Designing a minibinder against an SRPBCC family protein

This site posed the problem of covering an exposed greasy surface while also satisfying the polar groups around it. The target, an SRPBCC family protein from Solirubrobacterales, presented leucine, alanine and phenylalanine side chains along helices, bordered by arginines and by loops with accessible backbone. Every structure here was computed, and every verdict on binding came from a predicted assessment of the interface rather than a measurement.

Target sequence: MRLAVTGRLARRRDEVFAYISDLRTLPEWSSAVRSVTPRTPARPTAGARYVMRRDLPSGPATNELELVAIVPSSALTLRTVDGPTPFTYHYTLDDADDGGTVLALDAEVELGRAAALTGPLAAGFVRRGLEANFATLAGVLDVR

Starting binder, 70 residues: DFDEFFEKAEEEMPEEDREDYRKLKEIVEKAYKKNGKHNSPKAKEEKKALKEVFKFILWNYLNSIRKRKQ

The binder's second helix lay along target Leu121 and Phe125, while its third ran from target Ala114 past Pro57 to Thr136. At each step a script changed several binder residues in the reference, the best design so far. Changed residues below belong to the binder, and the partners they touched belong to the target.

1. The first step combined D17E, A49D and I57V. Asp17 had formed a salt bridge with target Arg128, and Ile57 had packed against Leu111, Phe125 and Val126. The set was predicted to be strongly deleterious. Glu17 kept the bridge but left Phe125, while Val57 traded Leu111 for Ala122. Thinner coverage of the hydrophobic surface may have been the cost.

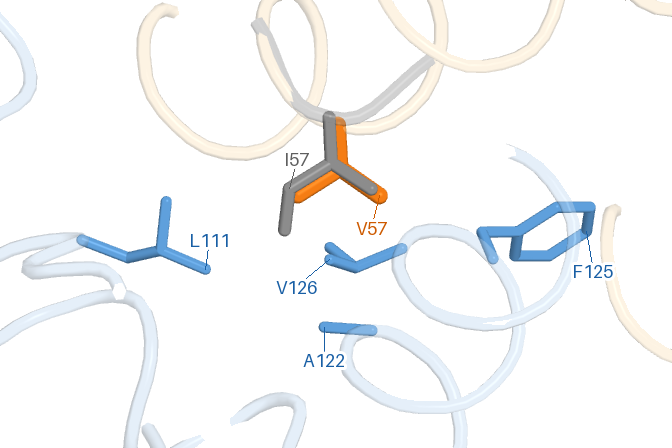
I57V beside target Leu111, Ala122, Phe125 and Val126, with the old side chain gray, the new one orange and target residues blue. Here and below, any dashes link polar atoms that lie close in one sampled model; the text counts only contacts that most of the models share.

2. Next came K23R, K55R, Y61F and K67E. Lys67 had hydrogen-bonded to the backbone of target Pro27 and Ser30, and Tyr61 had rested on Phe125 and Arg128. The predicted effect was strongly deleterious. Phe61 kept both partners, but Glu67 lost the backbone bonds, plausibly because a carboxylate cannot donate hydrogen bonds to carbonyls.

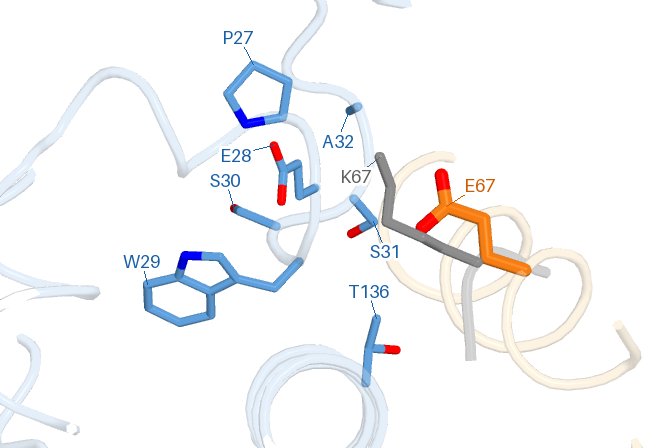
K67E near target Pro27, Trp29, Ser30 and Thr136.

3. L24Y, K55P, F56D and S64G were made together. Leu24 had covered target Thr118, Leu121, Ala122 and Phe125; Phe56 had touched Leu56, Thr85 and Leu111; Ser64 had hydrogen-bonded to Gly129 and Asn133. This was predicted to be deleterious. Tyr24 held its contacts, but Asp56 lost Thr85 and Leu111, and Gly64 lost both of serine's partners. Proline and glycine may also have destabilized the third helix.

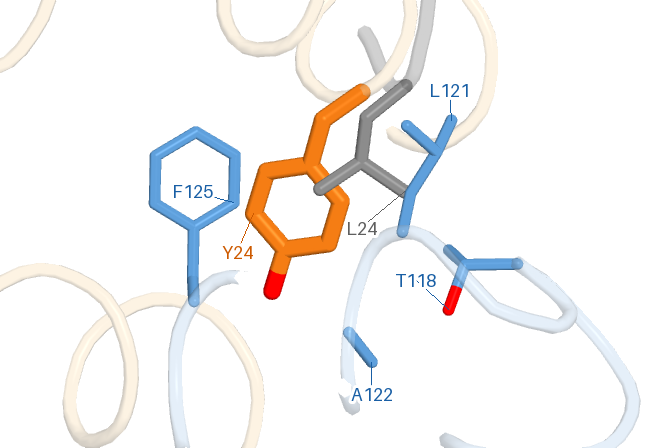
L24Y against target Thr118, Leu121, Ala122 and Phe125.

4. This step brought L24V, W59V and S64H. Leu24 and Ser64 had the partners just described, and Trp59 had packed on target Leu56 and Pro57 while bonding to the Asp55 backbone. The changes were predicted to be severely deleterious. No reliable binding mode emerged, so lost packing from the valines and crowding by histidine remained conjectures.

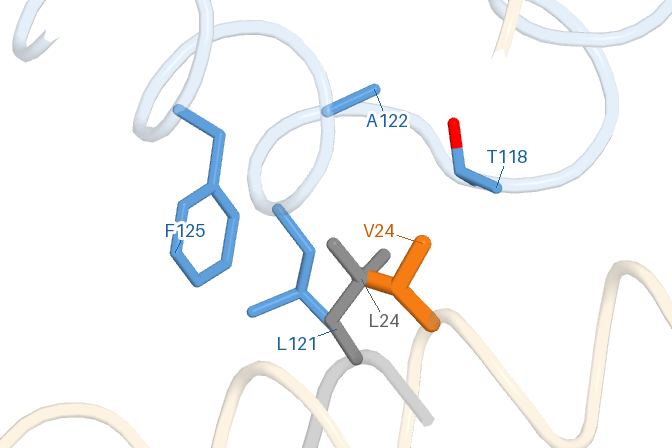
L24V with target Thr118, Leu121, Ala122 and Phe125.

5. D20V, I27M and S64K followed. Asp20 had paired with target Arg128, Ile27 had only grazed Leu117, Thr118 and Leu121, and Ser64 had sat against Gly129. Again the prediction was severely deleterious. The binder could not be placed with confidence. Valine could not form a salt bridge, and lysine was perhaps too long for the space beside Gly129.

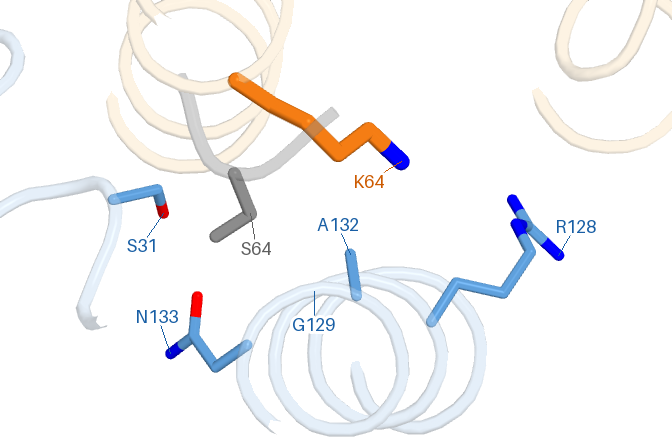
S64K near target Ser31, Gly129, Ala132 and Asn133.

6. The changes were L24A, I27L and N63A. Leu24 had spanned the patch from target Thr118 to Phe125, and Asn63 had touched Ala32. They were predicted to be neutral. Ala24 reached only Leu121, but binder Leu50 gained target Leu117 and Thr118, and binder Phe54 gained Ala122. These neighbors may have compensated for the smaller side chain.

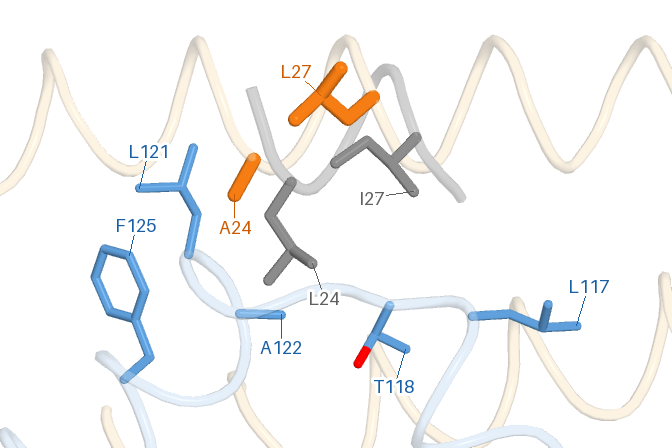
L24A and I27L beside target Leu117, Thr118, Leu121, Ala122 and Phe125.

7. M13Q, N60Q and S64G replaced residues that had contacted target Phe125, Ser31, and Gly129 with Asn133, respectively. A strongly deleterious effect was predicted. Gln13 scarcely reached Phe125, and both Gln60 and Gly64 bonded to Ser31 through backbone. Reduced packing on Phe125 and a more flexible helix were possible causes.

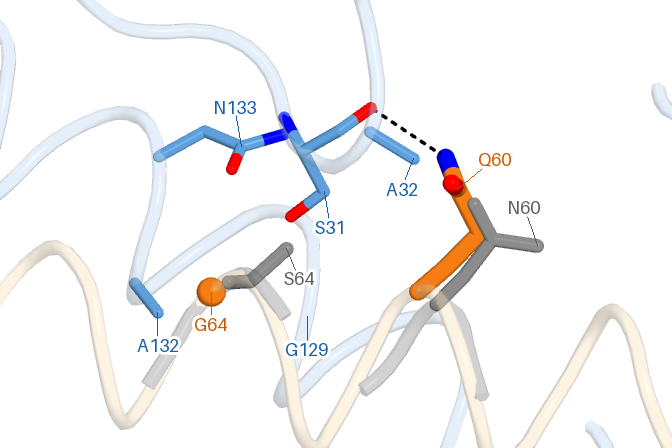
S64G and N60Q near target Ser31, Gly129 and Asn133.

8. L24M, V53E, L58I and S64A were introduced together. Val53 had packed on target Leu111, Ala114 and Ala115, Leu58 had no lasting partner, and Leu24 and Ser64 held their original contacts. The combination was predicted to be beneficial and became the reference, with all its changes carried forward. Met24 kept leucine's partners, Ile58 reached Phe125, and Ala64 fitted against Gly129. Glu53 hydrogen-bonded to the backbone of Arg113 and Ala114, probably capping the exposed amides at the start of that target helix. No single change could be credited.

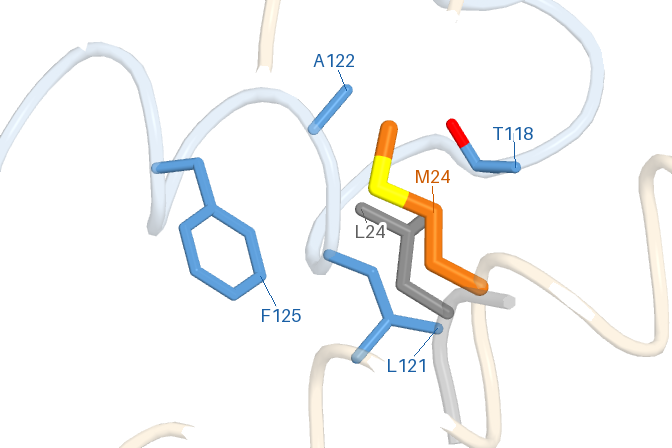
L24M against target Thr118, Leu121, Ala122 and Phe125.

9. The new reference received V28S, E46Y, I58G and A64T. Ile58 had touched target Phe125 and Ala64 had touched Gly129, while the other positions were marginal. This was predicted to be strongly deleterious. Gly58 lost its contact, although Tyr46 gained Arg113 and Thr64 hydrogen-bonded to Ser31 and Asn133. Lost packing and poorer helix-forming residues may have outweighed those gains.

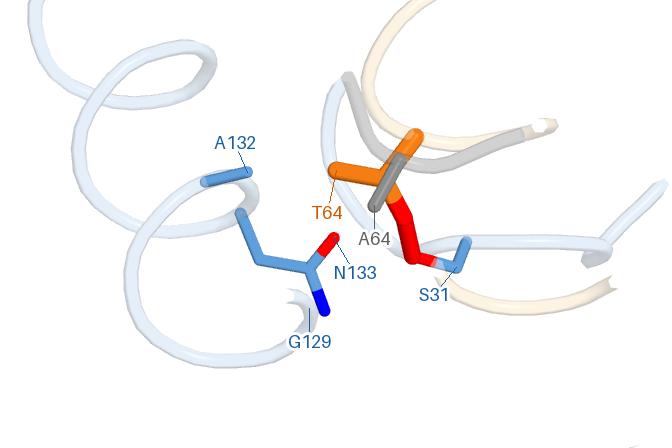
A64T among target Ser31, Gly129, Ala132 and Asn133.

10. M13V, E53A, K55D and I57M came next. Met13 had touched target Phe125, Glu53 the backbone of Arg113 and Ala114, Lys55 Pro57, and Ile57 Leu111 and Ala115. The prediction was strongly deleterious. Val13 lost contact, Asp55 gained a bond to Ser58, and Met57 shifted toward Ala122 and Val126. Ala53 could not cap the target helix, a likely contributor.

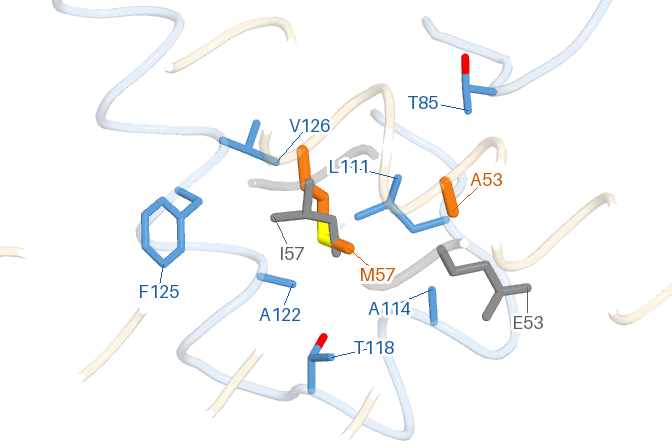
I57M and E53A near target Leu111, Ala114, Ala122 and Val126.

11. This step comprised D17E, F54W, N63S and R68I. Asp17 had paired with target Arg128, and Arg68 had packed on Ala132 and Ala135 with a backbone bond to Thr136. The set was predicted to be strongly deleterious. Glu17 kept the salt bridge, Trp54 stayed marginal, and Ile68 kept the packing but lost the bond. These small differences did not explain so large a drop.

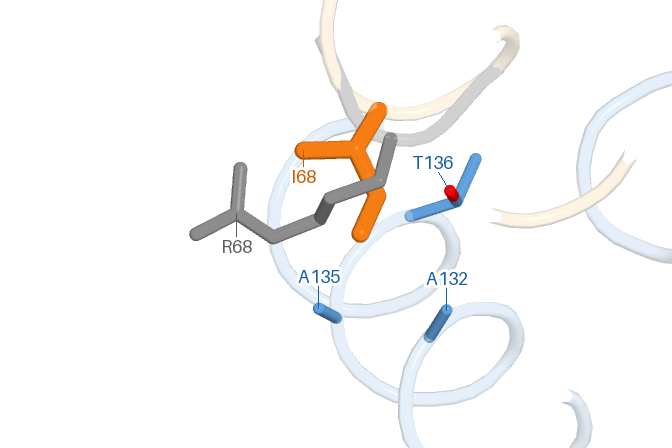
R68I beside target Ala132, Ala135 and Thr136.

12. P14L, K67R and R68A were tried. Pro14 had no steady partner, Lys67 had bonded to the target Pro27 backbone, and Arg68 had lain on Ala132 and Ala135. The predicted result was neutral. Arg67 bonded to the backbone of Pro27 and Glu28, and Ala68 retained Ala132 and the Thr136 bond, suggesting that the long side chain at 68 was dispensable. Binder Asp20 lost its salt bridge with no evident net cost.

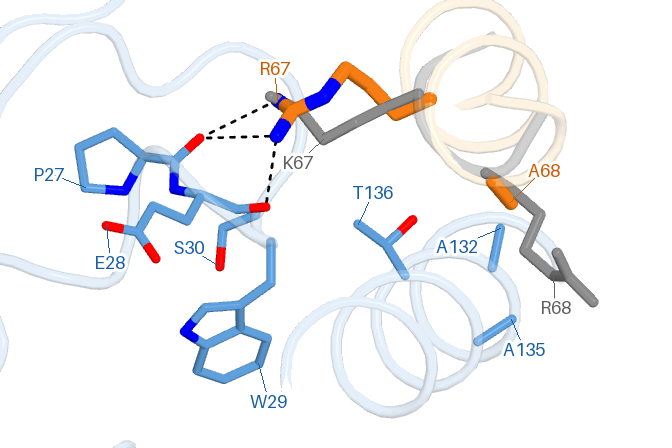
K67R and R68A near target Pro27, Glu28, Ala132 and Thr136.

13. A31E and E46I accompanied R68A. Ala31 and Glu46 had just brushed target Leu117 and Arg113, respectively, and Arg68 had covered Ala132 and Ala135. These changes were predicted to be beneficial, and all were kept in the new reference. Glu31 packed on Leu117, Ile46 remained peripheral, and Ala68 behaved as before. Since the previous step also contained R68A and was neutral, the added edge packing may have helped, but the contacts gave no firm explanation.

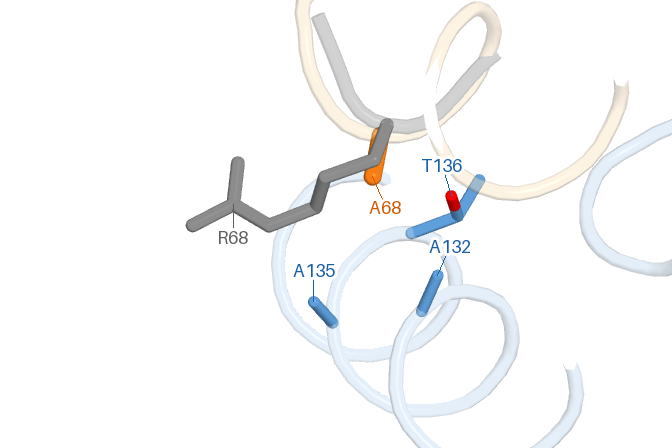
R68A beside target Ala132, Ala135 and Thr136.

14. D20F, E53W, K55V and W59Y followed. Asp20 had paired with target Arg128, Glu53 had bonded to the Arg113 and Ala114 backbone, and Lys55 and Trp59 had flanked Pro57. The changes were predicted to be strongly deleterious. Trp53 packed broadly from Leu111 to Ala122, and Tyr59 bonded to the Asp55 backbone, but the cap and the salt bridge from position 20 disappeared. Extra hydrophobic contact apparently could not replace them.

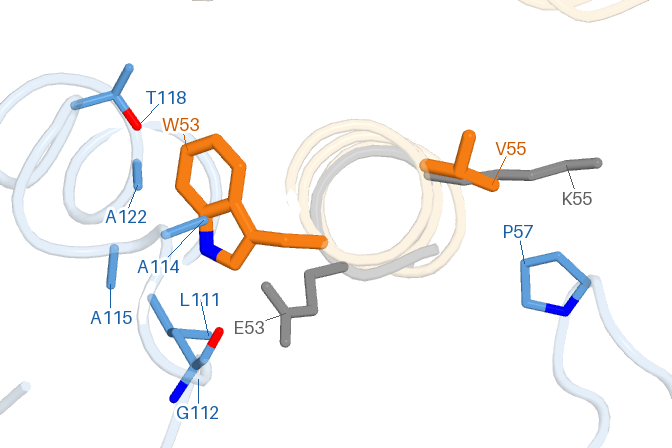
E53W and K55V near target Pro57, Leu111, Ala114 and Ala122.

15. The next set was M24Q, E31R, K55E and F56I. Met24 had covered the patch from target Thr118 to Phe125, Glu31 had touched Leu117, and Phe56 had touched Leu56, Thr85 and Leu111. It was predicted to be neutral. Gln24 and Arg31 bonded to the backbone of Ala122 and Ala116, respectively, while Ile56 packed on Pro57 and Thr85. The new hydrogen bonds may have offset the lost packing.

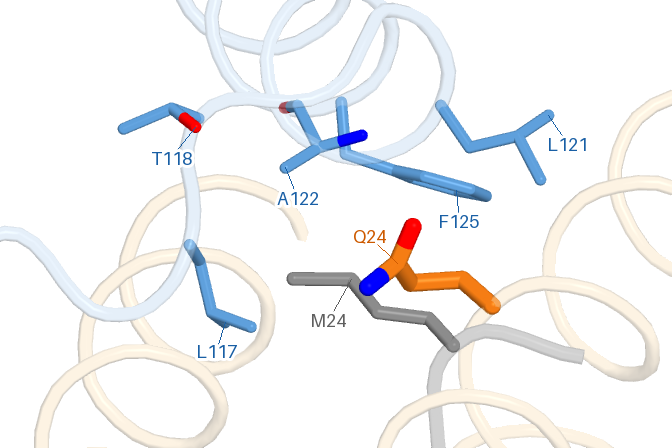
M24Q against target Thr118, Leu121, Ala122 and Phe125.

16. E31H, L50Y, E53Q and I65L were combined. Glu31 had touched target Leu117, and Leu50 and Glu53 had both engaged Arg113 and Ala114. The predicted effect was deleterious. Contacts changed little, and Gln53 still bonded to the backbone. The missing negative charge may have mattered, since a carboxylate suits both the start of a helix and a neighboring arginine.

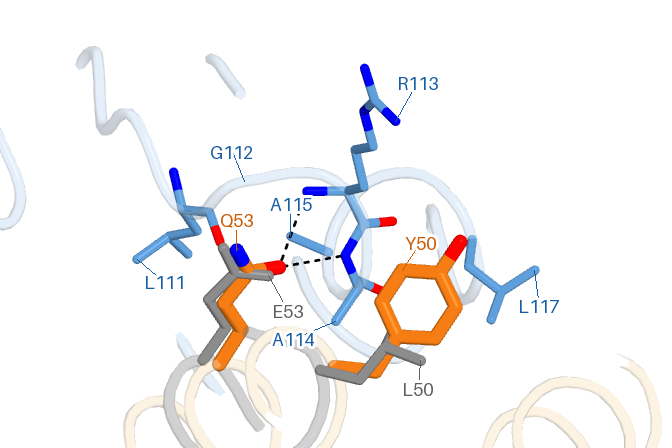
E53Q and L50Y near target Gly112, Arg113 and Ala114.

17. M24F, N60Y and K67H were made together. Met24 had covered its hydrophobic patch, Asn60 had bonded to target Ser31, and Lys67 to the Pro27 backbone. This was predicted to be deleterious. Phe24 kept the same partners, Tyr60 extended to Gly129, Leu130 and Asn133, and His67 bonded to the Glu28 backbone instead. The rings may have fitted less comfortably, and histidine lacked lysine's dependable positive charge.

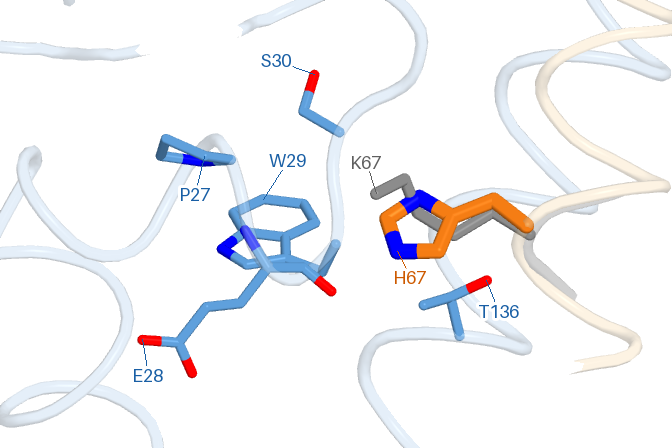
K67H near target Pro27, Glu28, Trp29 and Thr136.

The best design was that of step 13, carrying L24M, A31E, E46I, V53E, L58I, S64A and R68A. Its interface was modelled with confidence and was predicted to be better than the starting one.

Final binder: DFDEFFEKAEEEMPEEDREDYRKMKEIVEKEYKKNGKHNSPKAKEIKKALKEEFKFIIWNYLNAIRKAKQ

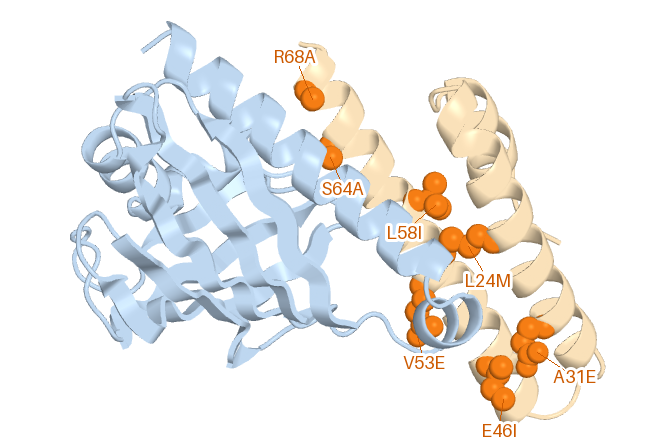
The whole final complex, with the target pale blue, the binder pale orange and side chains that differ from the start as orange spheres.

Because changes always came in groups, the preferences of this target were inferences. The predictions favored hydrophobic cover for target Leu121 and Phe125, supplied by binder Tyr21, Met24, Ile58 and Tyr61, and for target Leu56, Pro57 and Leu111, supplied by binder Phe56, Ile57 and Trp59. Position 24 also tolerated alanine or glutamine, and position 56 isoleucine, in neutral sets.

Around that core, the predictions favored glutamate at binder position 53 to cap the helix at target Arg113, aspartates at 17 and 20 facing target Arg128, and asparagine at 60 for target Ser31. Position 67 suited lysine or arginine, able to reach the target Pro27 backbone. Alanine suited 64, close against target Gly129, and sufficed at 68. They disfavored sets with glycine or proline in the third helix, residues larger than serine at 64, an acid at 67, aromatic rings at 24, or loss of the carboxylate at 53, even when new contacts appeared elsewhere.